# An Antibody Against a Serum Response Factor Homolog: Side Chains at a Mixed Surface

How does an antibody hold a surface that is greasy in one spot and charged in the next? The target here is a serum response factor homolog from the *Meloidogyne incognita* group. The site pairs an exposed strand edge with helical stretches where leucine and isoleucine sit close to lysine, glutamate and glutamine. A binder must cover the greasy patches while giving the charged and polar groups suitable partners. Every structure and every outcome below is a computed prediction; none was measured in an assay.

Target sequence: GAGSSNCILLPNGKKTKGRVKIKMEYIGNKLRRYTTFSKRKTGIMKKANELSTLTGTQVLLLVASETGHVYAFATSKLKPMILSEPGKQLIQNCLNATEVFPLFPF

Starting antibody, heavy and light variable domains: VH: QVQLVQSGGGVVQPRRSLRLSCAASGFTFSNYDMHWVRQAPGKGLEWVAVIWYDGSKKYYADSVKGRFTVSRDNSKNTLYLQMNSLRAEDTSVYYCARASLKIEVPPGDYNYLPTWGQGTLVTVSS VL: QPVLTQPPSASGSPGQRVTISCSGSSSNIGRSGVNWYQQLPGTAPKLLIYSNDFRSSGVPDRFSGSKSGTSASLAISGLQSEDEAVYYCAAGDSSLDGGMVFGGGTKLTVL

Modelled complex:
């Protein structure tokens, strides 16, 4: 018999809550904001894939980081929107715009 | 129209230096990564260098690392390649090229070079 | 040595179909979109096919691309004399920080 292991390994080194209630506000600290972006982006990409796989729906998810990197998920019929040169050009034009696109008349 | 106009090539002796320029027009230069690709006479294409849209990262082929420096001036819409310690094997036509918008779509990414400059011949000989 | 492997030459008669292969690895073609460039004599390369199977603007639909595993193929149907050129495949590579790898080129001759 090994020495008895015990609950001493339950100290504060473990997260006690898997899902912490997070205030829905802009995160000021740059490092925390980047870390949160990375984790949340991964999660919503996974959910988009699950939605399309489980229900057979067409899904497009486009995420542009504050540093200008673009990440996407697209199902087959929607892939040309992110993989074709015209689609990429539209994305770039939108990301460069300082105003609302003319799709929103006043 | 999207256009890349190159200059700065020529004949140069070994161990000397040369700077290539690539002037961009017809697109927002500061939004795109830029590449240098070279082609030795009678040979295939060889990737040389990339510089990110904001100049924050630069990567080089092993064959030129430590000798070549890629740079950009976004206020002048111009890409540069500083070539130091030139060798005979650096003799090539040098092309600048604009990368596409890089989109990461797991498991990898989709990037290509839709626009190329006209090419600039660099000849390294004594 | 080029990282991607292409046959050094290919040929066909007008009206026929020709395919040009491109072999790579899991670090490049296996994870990256594949692109094809056409280089006519004395000119800069021109993007022909991108992201495996999209045609660049102005490229006729008789040009097509495909990818399977770590290999890719360019097909040219209805071969014409102006298709005589060198064709390069290209892809990203995880072993190169931000770089691209090219095939050695295939010189296509129209008989």
């Amino acid at each position: 018999g090994a020495g008895s292991s015990n609950c001493i390994l339950l100290p504060n080194g473990k997260k006690t809550k898997g899902r912490v209630k997070i205030k829905m506000e802009y995160i000021g600290n740059k490092l925390r904001r980047y870390t949160t972006f990375s984790k949340r982006k991964t999660g919503i990409m996974k959910k988009a894939n699950e939605l399309s796989t489980l229900t057979g729906t067409q899904v497009l998810l486009l995420v542009a980081s504050e540093t200008g990197h673009v990440y996407a998920f697209a199902t087959s019929k929607l892939k040309p929107m992110i993989l074709s040169e015209p689609g990429k050009q539209l994305i770039q034009n939108c990301l460069n715009a300082t105003e609302v696109f003319p799709l929103f008349p006043f | 129209q999207v256009q890349l106009v190159q200059s700065g090539g020529g004949v140069v002796q070994p161990r000397r230096s040369l700077r290539l320029s690539c002037a961009a027009s017809g697109f927002t230069f500061s939004n795109y990564d830029m590449h240098w690709v070279r082609q030795a006479p009678g040979k295939g294409l060889e990737w040389v260098a990339v510089i990110w849209y904001d100049g924050s990262k630069k990567y080089y082929a092993d064959s030129v690392k430590g000798r070549f420096t890629v740079s950009r001036d976004n206020s002048k819409n111009t890409l540069y390649l500083q070539m130091n310690s030139l060798r005979a094997e650096d003799t090539s036509v040098y092309y600048c090229a604009r990368a596409s918008l890089k989109i990461e779509v797991p498991p990898g990414d989709y990037n290509y070079l839709p626009t190329w400059g006209q090419g600039t011949l660099v000849t390294v000989s004594s | 040595q080029p990282v991607l492997t292409q046959p050094p030459s290919a040929s066909g008669s007008p009206g026929q179909r020709v395919t040009i292969s491109c072999s790579g690895s899991s670090s490049n073609i296996g994870r990256s979109g594949v692109n094809w460039y056409q280089q006519l004599p004395g000119t800069a390369p021109k993007l022909l096919i991108y992201s495996n199977d999209f045609r660049s603007s102005g490229v006729p639909d008789r040009f097509s691309g495909s990818k399977s595993g770590t290999s890719a193929s360019l097909a040219i149907s209805g071969l014409q004399s102006e298709d005589e050129a060198v064709y390069y495949c290209a892809a990203g590579d995880s072993s190169l920080d931000g770089g691209m790898v090219f095939g050695g080129g295939t010189k296509l001759t129209v008989l």

Residues are numbered sequentially along each chain shown; H: and L: mark the binder's heavy and light chains, and unprefixed residues belong to the target.

In the starting model, CDR-H3 does most of the work. The backbone of H:E104 pairs with the strand at V70 and A72, H:L101 and H:I103 cover greasy surface around K88, and H:R98 forms a salt bridge with E85. CDR-H1 reaches Q89, Q92 and N96, CDR-H2 touches T67 and H69, and the light chain covers P80, L83, S84 and E85. Each variant is compared with the parent, meaning the best design so far.

## 1. H:Y110L

I need a binder at least as good as the parent. Does the H:Y110L variant, mutated in CDR-H3, clear that bar?

No, it is predicted to fall short, and the parent stays. In the parent, the H:Y110 ring rests against L83 while its backbone hydrogen-bonds to K88. In the variant, the model does not place H:L110 reliably, so its contacts can't be read. Leucine is greasy but lacks the aromatic ring, which may leave L83 less well covered.

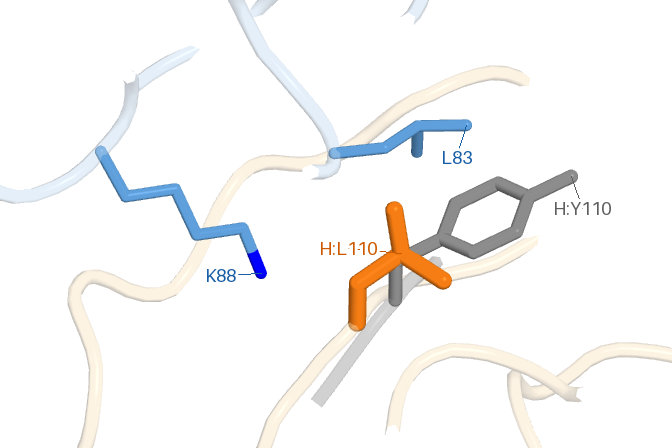
Close-up of H:Y110L with target residues L83 and K88; the old side chain is gray, the new one orange and the target blue. Throughout, dashed lines are the polar contacts of just the one model drawn; the discussion ignores those that don't recur across predictions.

## 2. H:N111Y

With respect to the target, does the H:N111Y variant bind more tightly than the parent?

Yes, tighter binding is predicted, and this variant becomes the parent. H:N111, late in CDR-H3, has no lasting contact with the target. H:Y111 comes only loosely near K88. A larger aromatic side chain could help shield the edge of the interface, but so slight a contact does not really explain the gain.

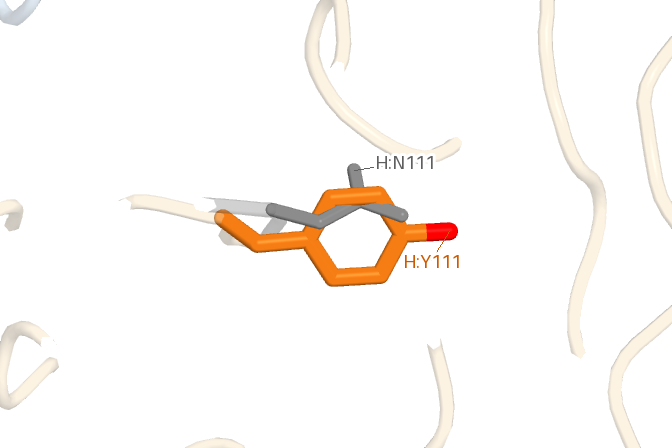
Close-up of H:N111Y, with no target residue close enough to be drawn.

## 3. H:P106F

What does H:P106F, in the middle of CDR-H3, do to binding?

It is predicted to weaken it, so the parent is kept. H:P106 only grazes A72, whereas H:F106 forms a backbone-to-backbone hydrogen bond with the same residue. The variant therefore does worse despite an added bond. Perhaps the bulky ring costs more than the bond returns, though the contacts show no such cost directly.

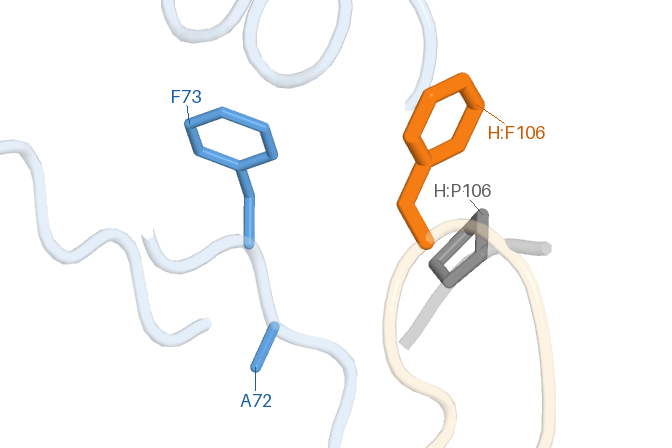
Close-up of H:P106F with target residues A72 and F73.

## 4. H:V105I

I need a binder at least as good as the parent. Does the H:V105I variant clear that bar?

Yes, it is predicted to match the parent, though without a gain the parent stays. H:V105 in CDR-H3 packs against I82; H:I105 keeps that contact and adds L83. Isoleucine is a slightly larger greasy side chain, so the extra contact makes sense, but it appears to bring no net benefit.

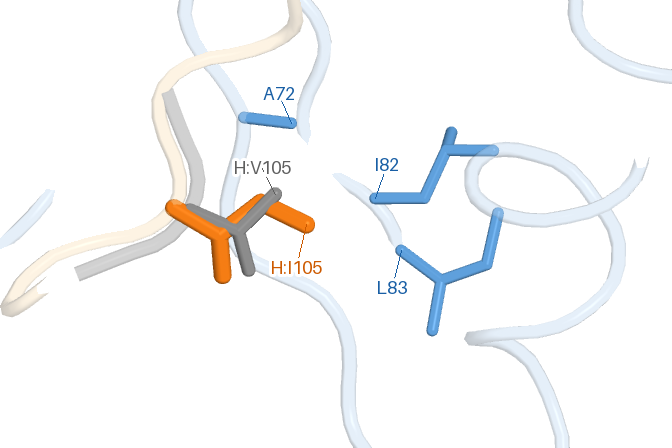
Close-up of H:V105I with target residues A72, I82 and L83.

## 5. H:N31T

With respect to the target, does the H:N31T variant bind more tightly than the parent?

No, predicted binding is essentially unchanged, and the parent stays. In CDR-H1, H:N31 packs against Q92 and hydrogen-bonds to N96. The shorter H:T31 is left with only faint contact to both. That the loss costs so little suggests this position carries a small share of the modelled binding.

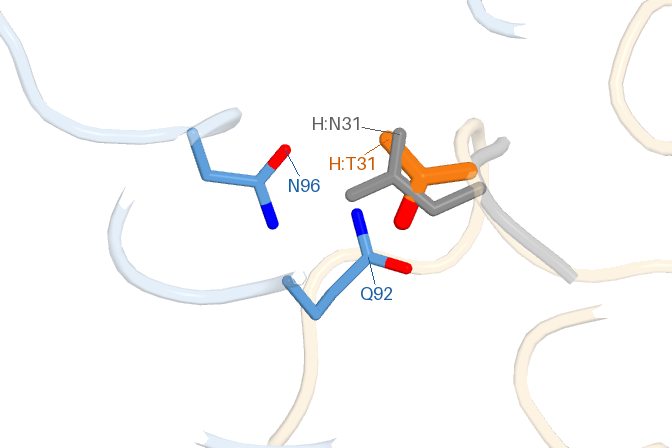
Close-up of H:N31T with target residues Q92 and N96.

## 6. H:P107G

What does H:P107G, in CDR-H3, do to binding?

It is predicted to strengthen it, and the variant becomes the parent. Neither H:P107 nor H:G107 has a lasting contact with the target. The change shows up nearby, where H:V105 now packs against A72. Glycine is far more flexible than proline, so the loop may settle better against the strand.

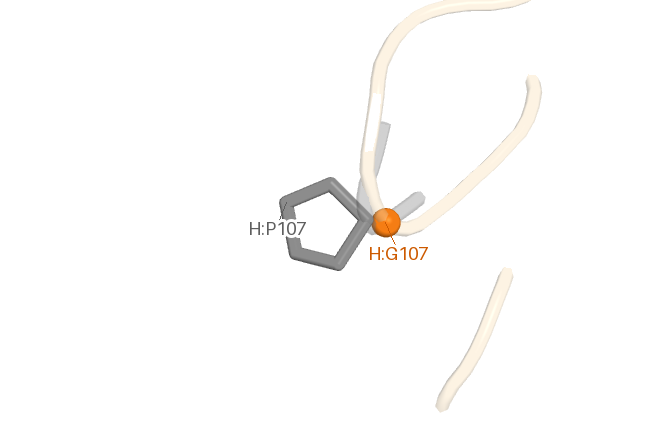
Close-up of H:P107G, with no target residue close enough to be drawn.

## 7. H:L101T with H:Y110F

I need a binder at least as good as the parent. Does the variant carrying H:L101T and H:Y110F, both in CDR-H3, clear that bar?

No, it is predicted to fall far short, and the parent stays. H:L101 packs on K88 and I91; H:T101 gains hydrogen bonds to E85 and Q89 but loses I91. H:F110 loses the contacts H:Y110 made with L83 and K88, and H:Y32 no longer packs on Q92. Swapping greasy contact for polar bonds may be a poor trade here, but the two mutations cannot be judged separately.

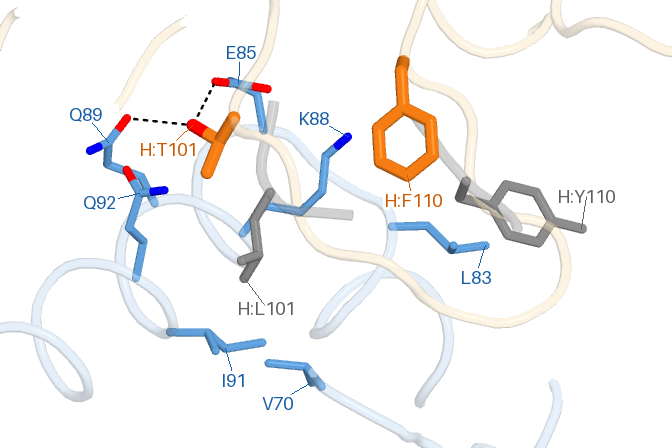
Close-up of H:L101T and H:Y110F with target residues V70, L83, E85, K88, Q89, I91 and Q92.

## 8. L:S51Y

With respect to the target, does the L:S51Y variant bind more tightly than the parent?

No; binding is predicted to be much weaker, and the parent stays. In CDR-L2, the small L:S51 side chain hydrogen-bonds to the backbone of L83. L:Y51 packs on K79 and L83 instead, and that bond disappears. Across the interface, H:W52 also loses H69. The large ring may not fit where serine did without disturbing the rest of the interface.

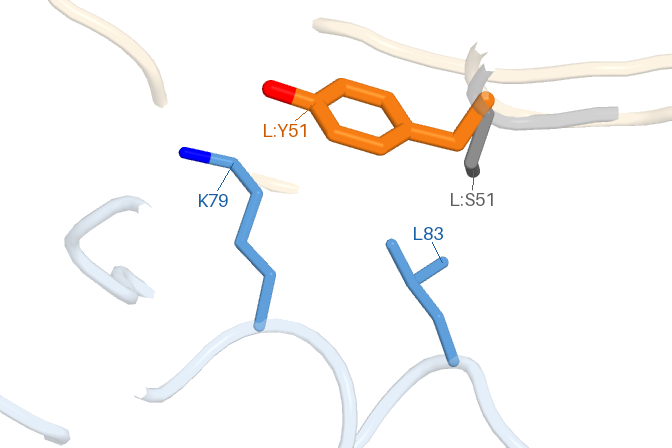
Close-up of L:S51Y, the old binder laid onto the new pose, with target residues K79 and L83.

## 9. H:L101I with H:Y110R

What do H:L101I and H:Y110R, made together in CDR-H3, do to binding?

They are predicted to weaken it greatly, so the parent remains. H:I101 packs on K88 and Q92 but gives up I91 and the backbone hydrogen bond to K88. H:R110 loses L83 and only brushes K88, and H:W52 again loses H69. Arginine and lysine are both positively charged, so setting one near the other is probably unfavorable. How much of the drop belongs to each mutation stays unknown.

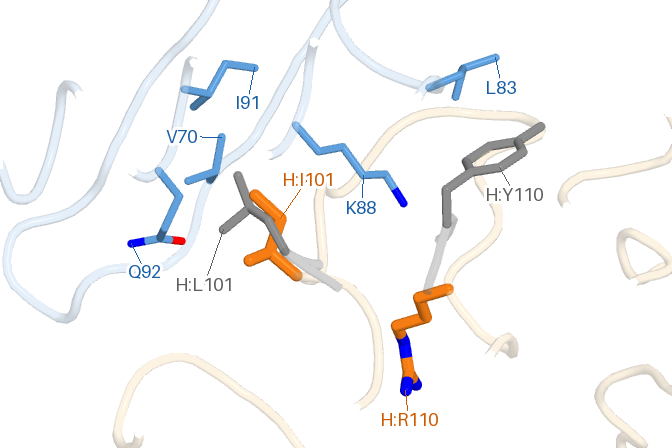
Close-up of H:L101I and H:Y110R with target residues V70, L83, K88, I91 and Q92.

## 10. H:E104H with H:V105H

I need a binder at least as good as the parent. Does the variant with H:E104H and H:V105H in CDR-H3 clear that bar?

Yes, it is predicted to match the parent, which stays in place. H:H104 keeps the backbone pairing with V70 and A72 and adds contacts to H69, while H:H105 moves from A72 to F73. Because the backbone pairing doesn't depend on side-chain identity, its survival may help explain the steady result.

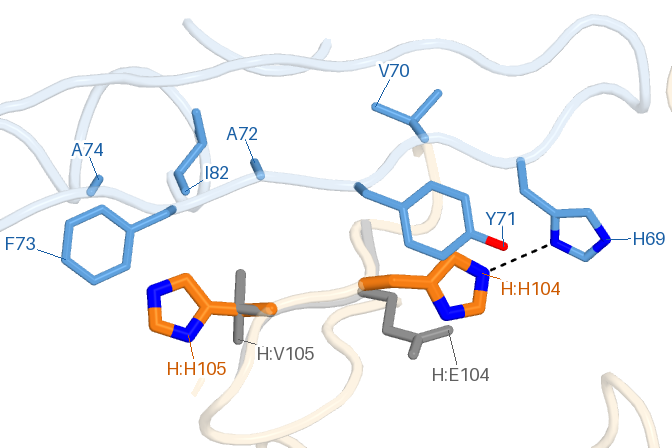
Close-up of H:E104H and H:V105H with target residues H69, V70, Y71, A72, F73, A74 and I82.

## 11. H:N31Q with H:Y32G

With respect to the target, does the variant with H:N31Q and H:Y32G in CDR-H1 bind more tightly than the parent?

No, predicted binding is essentially unchanged, and the parent stays. H:Q31 keeps N96 but lets go of Q92, and H:G32, with no side chain, loses the packing H:Y32 made on Q92. In partial exchange, H:T28 now hydrogen-bonds to N96. That new polar contact may offset some of the loss.

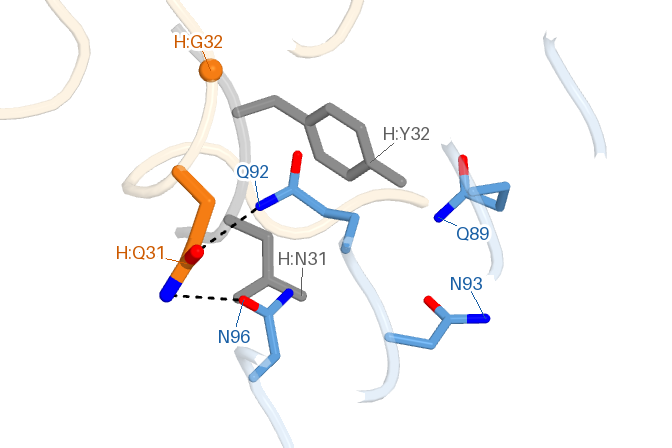
Close-up of H:N31Q and H:Y32G with target residues Q89, Q92, N93 and N96.

## 12. H:N31T with L:G92A

What do H:N31T in CDR-H1 and L:G92A in CDR-L3 do to binding together?

They are predicted to strengthen it, and the variant becomes the parent. H:T31 keeps its backbone hydrogen bond to Q92 and its bond to N96, giving up only the packing on Q92. L:G92 and L:A92 both lack lasting contact with the target. H:N31T made no difference alone in an earlier parent, but L:G92A is never tried by itself, so the source of the gain stays open and the contacts don't reveal it.

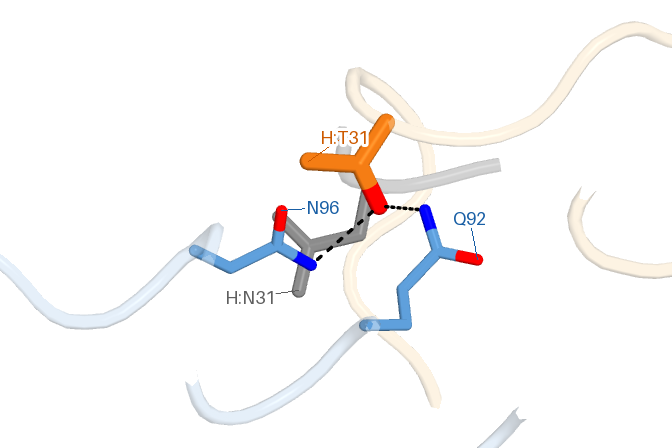
Close-up of H:N31T with target residues Q92 and N96.

## 13. L:F54N

I need a binder at least as good as the parent. Does the L:F54N variant, mutated in CDR-L2, clear that bar?

No, it is predicted to fall short, and the parent stays. The L:F54 ring covers P80, L83 and S84; L:N54 holds none of them. A small polar side chain is a poor substitute for an aromatic ring over proline and leucine, which probably accounts for the drop.

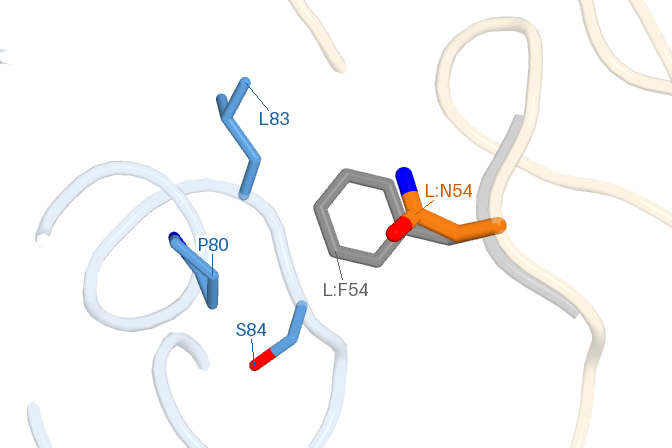
Close-up of L:F54N with target residues P80, L83 and S84.

## 14. L:S56H

With respect to the target, does the L:S56H variant, also in CDR-L2, bind more tightly than the parent?

No; binding is predicted to be weaker, and the parent stays. L:S56 has no lasting target contact, while L:H56 hydrogen-bonds to E85. Yet H:R98 loses its salt bridge with E85, H:Y112 loses its hydrogen bond there, and H:I103 leaves I82. The newcomer seems to compete for a glutamate that already has good partners.

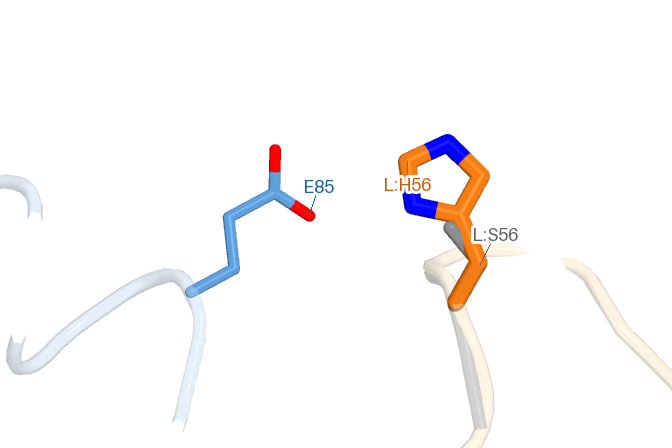
Close-up of L:S56H with target residue E85.

## 15. H:V105I with L:S56H

What do H:V105I and L:S56H do to binding when combined?

They are predicted to weaken it, so the parent stays. H:I105 trades A72 for I82 and L83. L:H56 again bonds to E85 while H:R98 and H:Y112 lose their bonds to it, and H:L101 no longer packs on K88. The disruption around E85 resembles that seen with L:S56H alone, and the added greasy contact evidently doesn't make up for it.

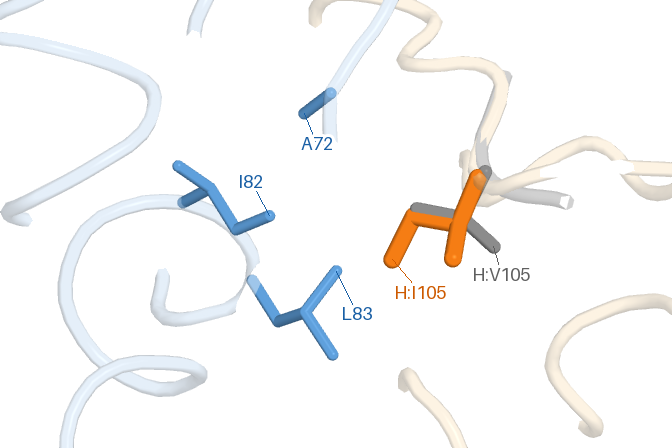
Close-up of H:V105I with target residues A72, I82 and L83.

## 16. H:V105I, in the newer parent

I need a binder at least as good as the parent. Does H:V105I alone clear that bar now that the surrounding loop has changed?

No, it is predicted to fall short this time, and the parent stays. H:V105 now packs on A72, and H:I105 swaps that for I82 and L83. In the earlier parent, valine already sat on I82 and the same mutation was neutral. Leaving A72 may be what costs binding here.

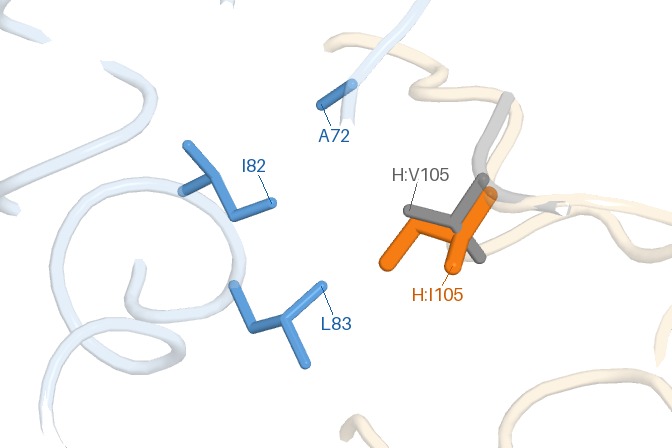
Close-up of H:V105I with target residues A72, I82 and L83.

## 17. H:L101F

With respect to the target, does the H:L101F variant, in CDR-H3, bind more tightly than the parent?

No; binding is predicted to be weaker, and the parent stays. H:L101 packs on V70, K88, I91 and Q92. H:F101 keeps V70, Q92 and the backbone hydrogen bond to K88, but loses packing on K88 and I91. H:I103 gains A72, while H:T31 loses its packing on N96. The bulkier, flat ring seems to fill this spot less well than leucine.

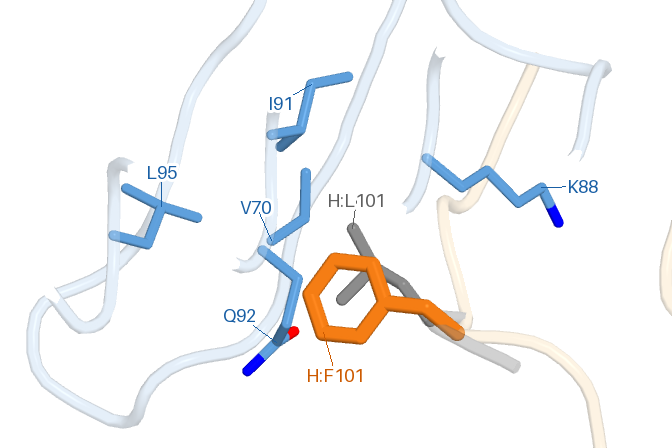
Close-up of H:L101F with target residues V70, K88, I91, Q92 and L95.

## The final design

The best design carries H:N31T, H:P107G, H:N111Y and L:G92A. It is predicted to bind far better than the starting antibody, with moderate confidence in the modelled interface.

Final antibody, heavy and light variable domains: VH: QVQLVQSGGGVVQPRRSLRLSCAASGFTFSTYDMHWVRQAPGKGLEWVAVIWYDGSKKYYADSVKGRFTVSRDNSKNTLYLQMNSLRAEDTSVYYCARASLKIEVPGGDYYYLPTWGQGTLVTVSS VL: QPVLTQPPSASGSPGQRVTISCSGSSSNIGRSGVNWYQQLPGTAPKLLIYSNDFRSSGVPDRFSGSKSGTSASLAISGLQSEDEAVYYCAAADSSLDGGMVFGGGTKLTVL

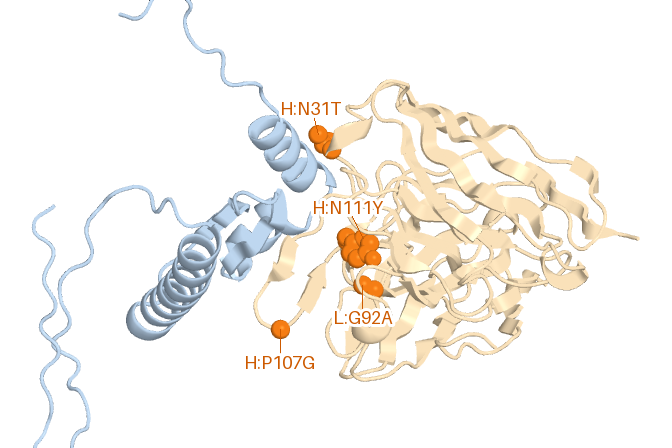
The whole final complex, target pale blue and binder pale orange, with the side chains that differ from the start as orange spheres.

## What this target wants from a binder

The predictions favor a greasy, well-fitted CDR-H3 core. Leucine at H:101 suits V70, K88, I91 and Q92: phenylalanine alone does worse, and threonine and isoleucine do far worse, though each of those came with a change at H:110. Tyrosine is favored at H:110 over L83; leucine alone falls short, and phenylalanine and arginine fail only in those same pairs. At H:105, valine is a safe choice, since isoleucine is neutral in one parent and worse in a later one.

The light chain is predicted to need an aromatic ring at L:54 over P80 and L83, and a small polar side chain at L:51 to reach the backbone of L83. Around E85, the predictions favor leaving H:R98 and H:Y112 undisturbed, and so avoiding histidine at L:56.

CDR-H1 looks more tolerant: changes at H:31 and H:32 leave predicted binding steady or, alongside L:G92A, improved. Finally, residues with little or no direct contact deserve attention too. Glycine at H:107 and tyrosine at H:111 each bring a predicted gain alone, while proline at H:106 is favored over phenylalanine.